Reshaping a nanobody's interface with a DUF2141 protein

The starting design was a 122-residue nanobody that sat with all three of its binding loops, CDR1 to CDR3, against a DUF2141 domain-containing protein from Sphingomonadales. Every structure and outcome described here was computed, not measured.

Target sequence: MTITIAGLRNDKGVVQYCAAPRGSAFPDCEGTGVISGSVPISGQSATITLPRLANGEWAIAVFHDRNANGELDTFAGIPREGYGFSRNPGFRPRAPRFDEAVIELAGNANIDIRMRYLF

Starting nanobody: QVQLQESGGGLVQAGDSLRLSCTTSGSISSIHFVGWFRQAPGEEREFGASIYSDGSTYYADSVKGRFTISRDNAKNTVYLQMNSLKAEDTAVYYCAANLRAFSFTSGTERYWGQGTQVTVSS

Co-folded model of the target and the binder:
């Protein structure tokens, strides 16, 4: 799976990511089978490559960690950093459900995620 | 819940090397982020180096090229190898961990160790 991140506000810090299988606590990226990590930013984009992801249903979440300290700062449960999800669901005053971000992986996939900044 | 214990601090001379250890109470391969931070007297705690669950690493500019973060999953331990130590590296070094990548409902939950003193004399 190759994930292209677009619409990053700047190139400071890193993009942190989570690939969560069905049955995980998405978008709280914890549980068995969750894949997580970070990638560098180039210009206003970043690329995440997950070559060994098992076939099946996945949801992807990302955030722009501007100081690379590993923390997502929130205000009233809404991220203060840039964030994004697979399938680019429209804004709601809640986190997306797994089914709103789910992708079916069968072999290779190319996923585009557009970053959102509310602040 | 995760508990973190730092070890390996001490007094060394400038130019020496030192390896810090951070042992976790849980499986380290399932922890999203483990990082080393440091706080010099009278200063704010600053980020040094981190390792993510996929093995990717990140370094602050002040330590890049001199410090190396690594892990041993069998021992549930993260290491900070500090080479070419300087007087300005004198600080209390803290290990920190985030169990999950992020939480949109409560933000990032972080656990801290108690710290280990590193003193670099000239």
């Amino acid at each position: 799976m190759t994930i292209t991140i677009a619409g990053l506000r700047n190139d400071k810090g890193v993009v942190q990511y989570c690939a969560a299988p069905r049955g995980s606590a998405f978008p709280d990226c914890e549980g068995t089978g969750v894949i997580s990590g970070s990638v560098p930013i180039s210009g206003q984009s970043a690329t995440i490559t997950l070559p060994r992801l098992a076939n099946g249903e996945w949801a992807i979440a990302v955030f722009h960690d501007r100081n690379a300290n590993g923390e997502l700062d929130t205000f009233a449960g809404i991220p203060r950093e840039g964030y994004g999800f697979s399938r680019n669901p429209g804004f709601r005053p809640r986190a997306p459900r797994f089914d709103e971000a789910v992708i079916e992986l069968a072999g290779n996939a190319n996923i585009d995620i557009r970053m959102r900044y509310l602040f | 819940q995760v508990q973190l214990q730092e070890s390996g601090g001490g007094l060394v001379q400038a130019g020496d090397s030192l390896r810090l250890s951070c042992t976790t109470s849980g499986s380290i391969s399932s922890i999203h982020f483990v990082g080393w931070f440091r706080q010099a007297p009278g200063e704010e705690r600053e980020f040094g180096a981190s390792i993510y669950s996929d093995g990717s690493t990140y370094y602050a500019d002040s330590v890049k090229g001199r410090f190396t973060i690594s892990r041993d999953n069998a021992k549930n331990t993260v290491y900070l190898q500090m080479n070419s130590l300087k007087a300005e590296d004198t600080a209390v070094y803290y290990c920190a961990a985030n169990l999950r990548a992020f939480s949109f409902t409560s933000g990032t939950e972080r656990y801290w160790g108690q710290g280990t003193q590193v003193t670099v004399s000239s």

Residues are numbered sequentially along each chain, not by an antibody scheme. The binder's CDR2 lay along the target strand from Ser36 to Ser38, and CDR1 bridged that strand and the target loop at Asn69 and Gly70. CDR3 reached a hydrophobic patch around the target's Phe63, Leu72 and Tyr83, and formed salt bridges with its Glu30 and Glu71. Each variant was compared with its parent sequence, the best design up to that point.

The first variant combined Y52K and S53N in CDR2. Tyr52 had rested on the target's Gln16, Gly37 and Ser38, while Ser53 hydrogen-bonded to its Ser36. When introduced into this binder, the mutations impaired predicted binding and were dropped. No reliable pose emerged, though a flexible, charged lysine may have been a poor substitute for a ring lying over a strand.

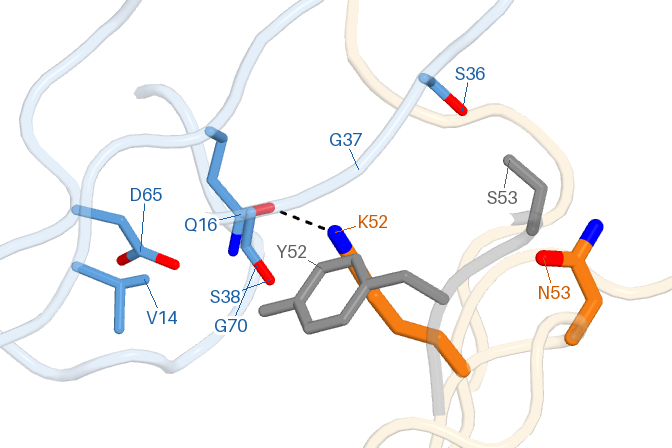
Y52K and S53N near target Gln16, Ser36, Gly37 and Ser38, with old side chains in gray, new ones in orange and target residues in blue. Only one of the repeated predictions is pictured each time, with dashes for its possible hydrogen bonds; the description keeps to bonds found in a majority of the models.

F104I and T108S came next, in CDR3. Phe104 had nestled among the target's Pro27, Leu72, Pro79, Tyr83 and Phe85, and Thr108 touched target Glu71 and bonded to the Leu72 backbone. With these installed, the design was predicted to be an inferior binder and was set aside. Its placement was uncertain, but both mutations trimmed nonpolar surface, which may have loosened the packing.

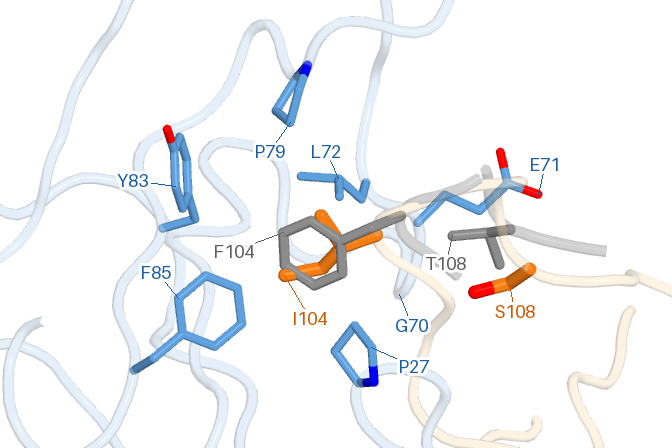
F104I and T108S with target Glu71, Leu72, Pro79, Tyr83 and Phe85.

Another variant paired F33S in CDR1 with S56W in CDR2. Phe33 had covered the target's Asn69 and Gly70, and Ser56 hydrogen-bonded to its Ser38. Modified this way, the binder fell in predicted affinity, so the parent sequence stayed. The new contacts could not be trusted; losing a ring over the loop or crowding the strand with tryptophan could each have been responsible.

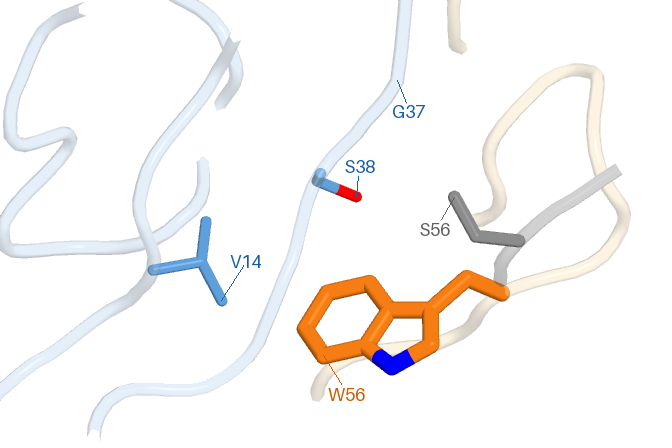
S56W beside target Val14, Gly37 and Ser38.

N98L and T105R both altered CDR3. Asn98 had hydrogen-bonded to the backbone of target Gly70, whereas Thr105 only grazed target Asp28. Introducing the pair weakened modelled binding, and neither was kept. No dependable pose showed why, although a leucine side chain cannot supply the hydrogen bond that asparagine made.

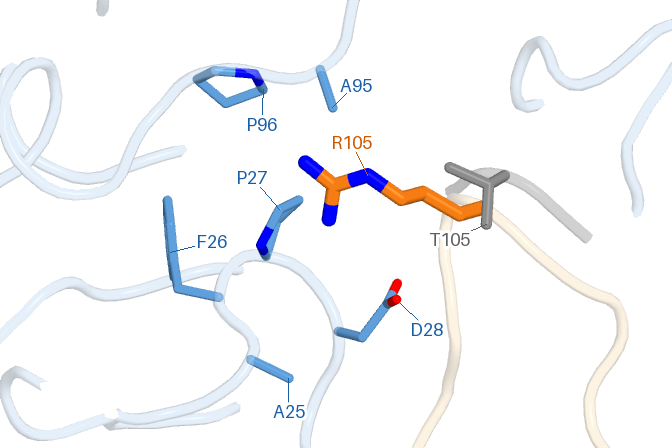
T105R near target Phe26, Pro27, Asp28 and Ala95.

Y52L and F104L exchanged rings for leucines, at Tyr52 over the target's Gly37 strand and at Phe104 against its Pro79, Tyr83 and Phe85. With both in place, the binder was computed to be inferior and was discarded. It found no well-defined position, and perhaps hydrophobicity without a broad, flat ring was insufficient at one or both sites.

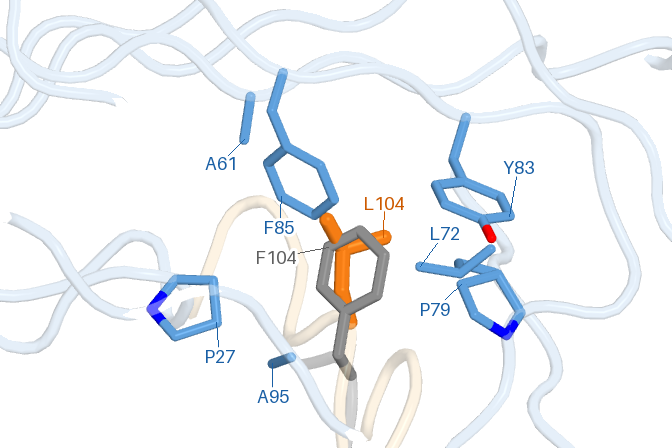
F104L among target Pro27, Leu72, Pro79, Tyr83 and Phe85.

A101Y and S103H enlarged side chains in CDR3. Ala101 had lightly brushed the target's Gln16, Tyr17 and Phe63, among others, and Ser103 hydrogen-bonded to its Asp28. Through these mutations the expected affinity fell, leaving the parent sequence unchanged. The complex could not be placed with confidence, but the many neighbours of the alanine suggest there was little room for tyrosine.

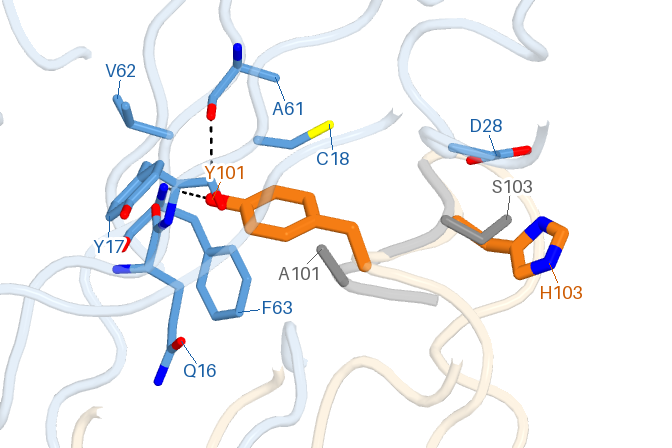
A101Y and S103H near target Gln16, Tyr17, Asp28 and Phe63.

S53Q in CDR2 was combined with S106T in CDR3. Ser53 had bonded to both the backbone and side chain of target Ser36, while Ser106 had no lasting contact. When introduced, the mutations improved predicted binding, and this variant became the parent sequence. Gln53 kept the bond to the Ser36 backbone, and Thr106 still made no steady contact. The longer glutamine may have reached the strand more comfortably, but the contacts do not explain the gain or assign it to either mutation.

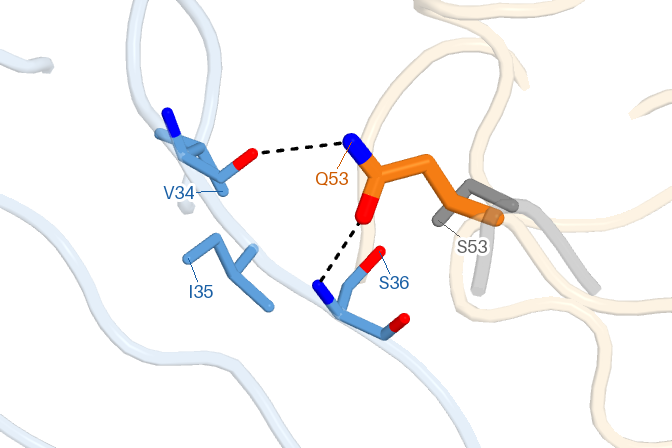
S53Q beside target Val34, Ile35 and Ser36.

R100N and A101N placed adjacent asparagines in CDR3. Arg100 had formed salt bridges with the target's Asp28 and Glu30, and Ala101 sat loosely near its Gln16, Cys18 and Phe63. With these installed, the design was predicted to be a roughly equivalent binder, so the parent sequence was retained. Asn100 still touched target Glu30, Asn101 bonded to the backbone of target Tyr17, and the binder's Gln53 gained a bond to target Ser36. The new hydrogen bonds may have offset the lost salt bridges.

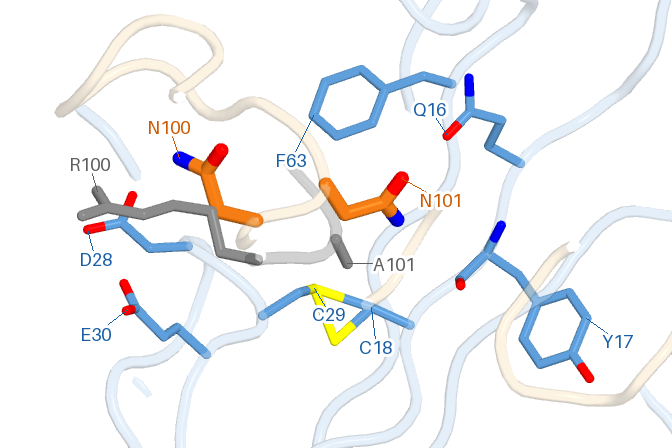
R100N and A101N with target Tyr17, Asp28, Glu30 and Phe63.

D54L and Y58R changed CDR2. Asp54 had hydrogen-bonded to target Tyr17 and paired backbone to backbone with target Ser36, while Tyr58 leaned on the target's Gly13, Val14 and Ala68. So modified, the binder dropped sharply in predicted affinity and was not pursued. No credible pose remained. Leucine could not have replaced the polar interactions of aspartate, and the added positive charge may also have mattered.

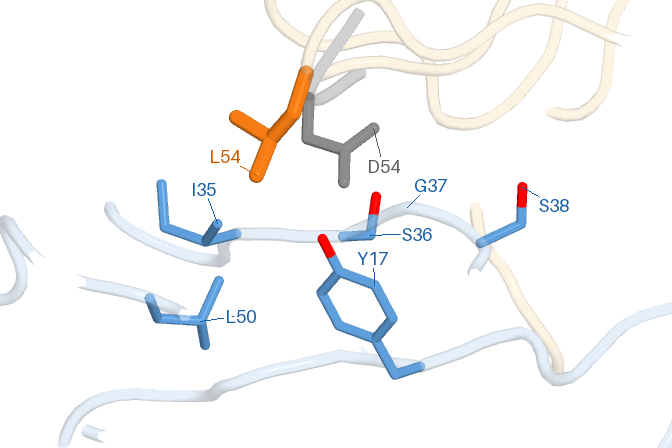
D54L near target Tyr17, Ile35, Ser36 and Gly37.

H32Y in CDR1 came with the reversion Q53S. His32 had hydrogen-bonded to the target's Gln16 and Ser36, and Gln53 to the backbone of that same serine. Introducing them greatly impaired modelled binding, and both were dropped. The binding geometry was unresolved. Since serine at 53 had supported a pose in the starting design, tyrosine may have been too long to bridge as histidine did, though it was not tested alone.

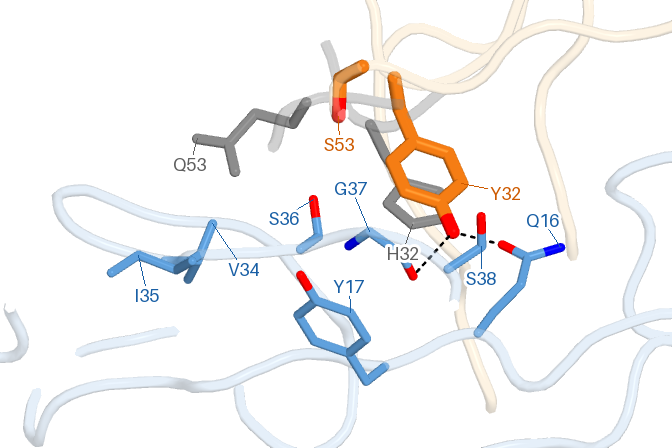
H32Y and Q53S around target Gln16, Ile35, Ser36 and Gly37.

F33N and F102N replaced rings with small amides. Phe33 had lain on the target's Asn69 and Gly70, and Phe102 against its Tyr17, Cys18 and Ala61 to Phe63. With both installed, the binder was predicted to be far inferior, and the parent sequence stood. No trustworthy arrangement was found; burying polar groups in place of nonpolar ones was plausibly costly.

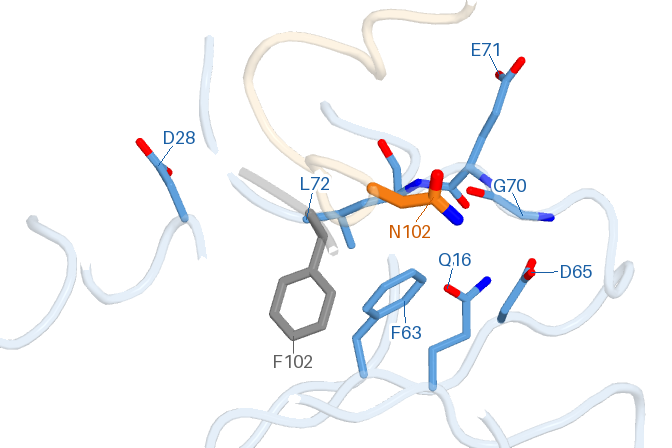
F102N, laid onto the earlier design's pose, near target Gln16, Asp28, Phe63 and Leu72.

Y58N was paired with S103D. Tyr58 had contacted the target's Gly13, Val14 and Ala68, and Ser103 by now only skimmed its Asp28 and Leu72. Through these mutations the predicted affinity rose, and both were carried forward. Asn58 hydrogen-bonded to target Ser38, and the binder's Ala101 gained a backbone bond with target Asp28. Meanwhile the binder's His32 lost contact with target Gly37, and its Tyr52 lost a bond to target Gln16. Asp103 lay close to the like-charged Asp28, normally a penalty, so the new hydrogen bonds may have outweighed some repulsion.

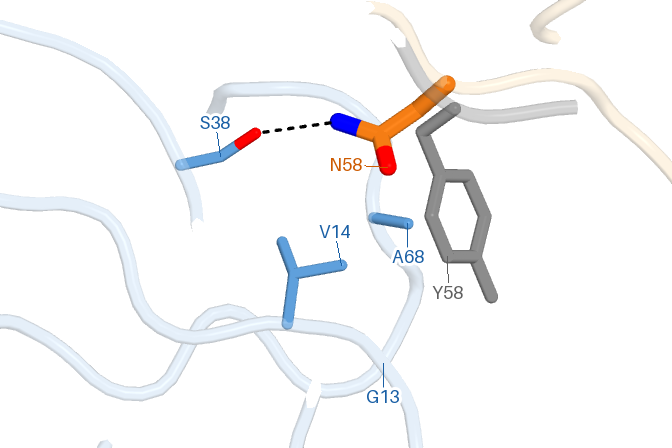
Y58N with target Gly13, Val14, Ser38 and Ala68.

S56Q and F102L followed. Ser56 had bonded to the backbone and side chain of target Ser38. Phe102 now lay against the target's Phe63, Leu72 and Pro79, with a backbone bond to its Asp28. When introduced, the pair severely weakened computed binding and was rejected. Gln56 touched Ser38 without hydrogen bonding, while Leu102 kept the backbone bond and met target Ala61 and Phe63. The binder's Ala101 lost its hold on target Cys18 and Asp28. These losses probably outweighed contacts regained by the binder's His32 and Gln53.

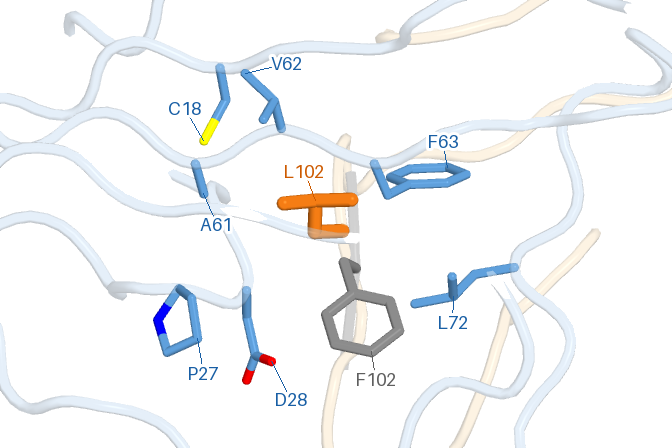
F102L among target Asp28, Ala61, Phe63 and Leu72.

F102P was made alone, replacing the same ring against the target's Phe63, Leu72 and Pro79. With proline installed, the design was predicted to be a superior binder and became the parent sequence. Pro102 fitted against target Gln16, Phe63 and Leu72, although binder residues 101 and 102 lost their backbone bonds to target Asp28. Nearby, the binder's Phe104 reached target Ile78 and its Thr105 backbone bonded to target Thr74; its His32 also regained target Gly37. Proline restricts the backbone, so it may have favored a loop shape that seated its neighbours better.

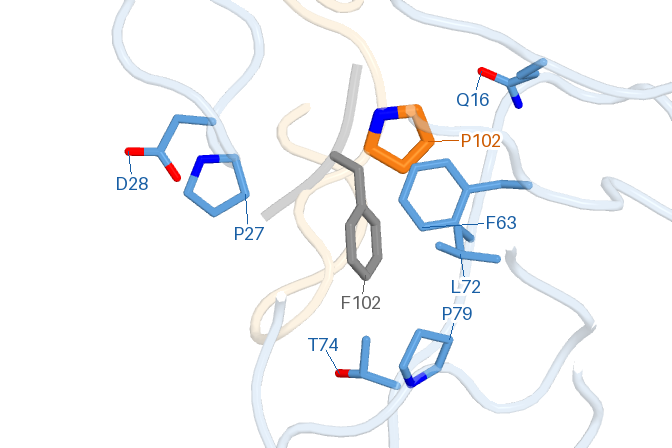
F102P with target Gln16, Asp28, Phe63, Leu72 and Pro79.

F33L and N58L put leucines in CDR1 and CDR2. Phe33 had still covered the target's Asn69 and Gly70, and Asn58 bonded to its Ser38. Thus modified, the binder fell steeply in expected affinity, and neither mutation was kept. Its pose was indeterminate, but leucine offers neither a flat ring nor a polar side chain, and either lack could have contributed.

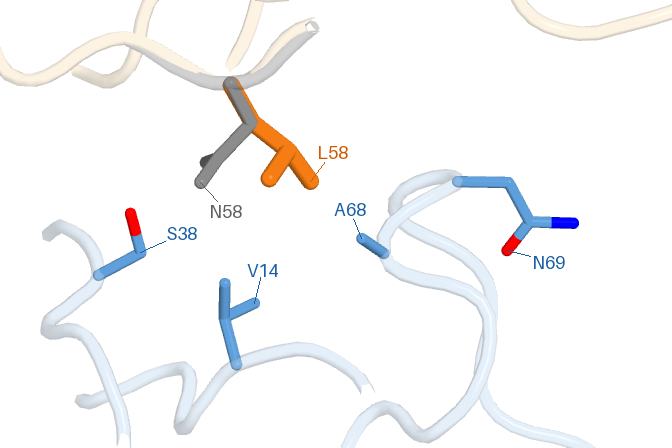
N58L, laid onto the earlier design's pose, near target Val14, Ser38, Ala68 and Asn69.

Q53T and S56H both faced the target strand. Gln53 had by now bonded to target Val34 and Ser36 and rested on Ile35, while Ser56 bonded to target Ser38. Introducing them greatly impaired predicted binding, so the parent sequence remained. Thr53 scarcely reached Ser36, and His56 touched Ser38 without hydrogen bonding. The binder's Asp54 gained a bond to the Ser38 backbone but lost its packing on target Tyr17 and backbone pairing with Ser36, suggesting that CDR2 had shifted along the strand.

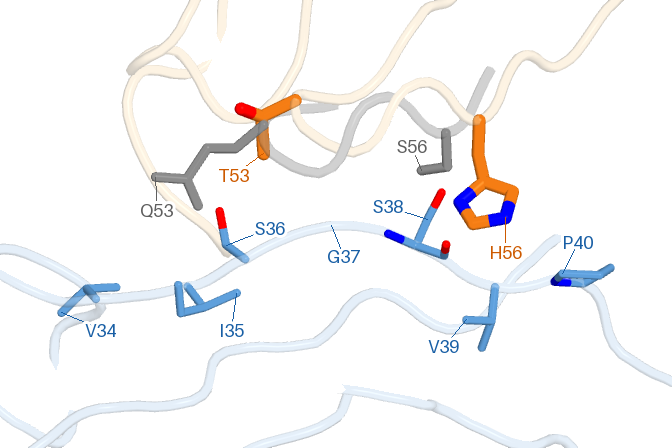
Q53T and S56H along target Val34, Ile35, Ser36, Gly37 and Ser38.

The best design overall carried S53Q, Y58N, F102P, S103D and S106T. It was predicted to bind far better than the starting design, with a confidently modelled interface.

Final nanobody: QVQLQESGGGLVQAGDSLRLSCTTSGSISSIHFVGWFRQAPGEEREFGASIYQDGSTNYADSVKGRFTISRDNAKNTVYLQMNSLKAEDTAVYYCAANLRAPDFTTGTERYWGQGTQVTVSS

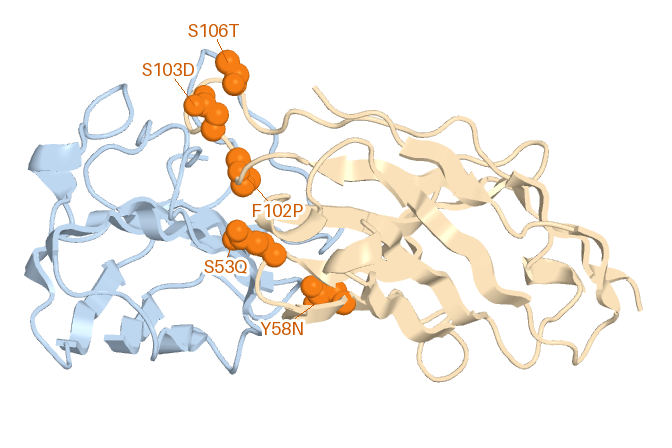
The whole final complex, with the target in pale blue, the binder in pale orange and side chains that differ from the start as orange spheres.

Against this target, the predictions favor a binder that meets the Val34 to Ser38 strand with hydrogen-bonding side chains of suitable length: His32, Gln53, Asp54, Ser56 and Asn58. They favor keeping the binder's aromatic rings, with Phe33 over target Asn69 and Gly70, Tyr52 over the strand, and Phe104 in the patch around target Tyr83 and Phe85. Proline at binder position 102 was the only gain isolated to a single mutation. The binder's Asn98, Thr108 and Arg110 hold the target's Asn69 to Leu72 loop through hydrogen bonds and a salt bridge, whereas Arg100 appeared replaceable, at least alongside A101N.

The predictions disfavor bulkier side chains at binder position 56, leucine in place of the polar residues at 54, 58 or 98, and removal of the rings at 33, 52 or 104. Each of these cautions comes from paired mutations, so it marks a likely preference of the target, not an isolated effect.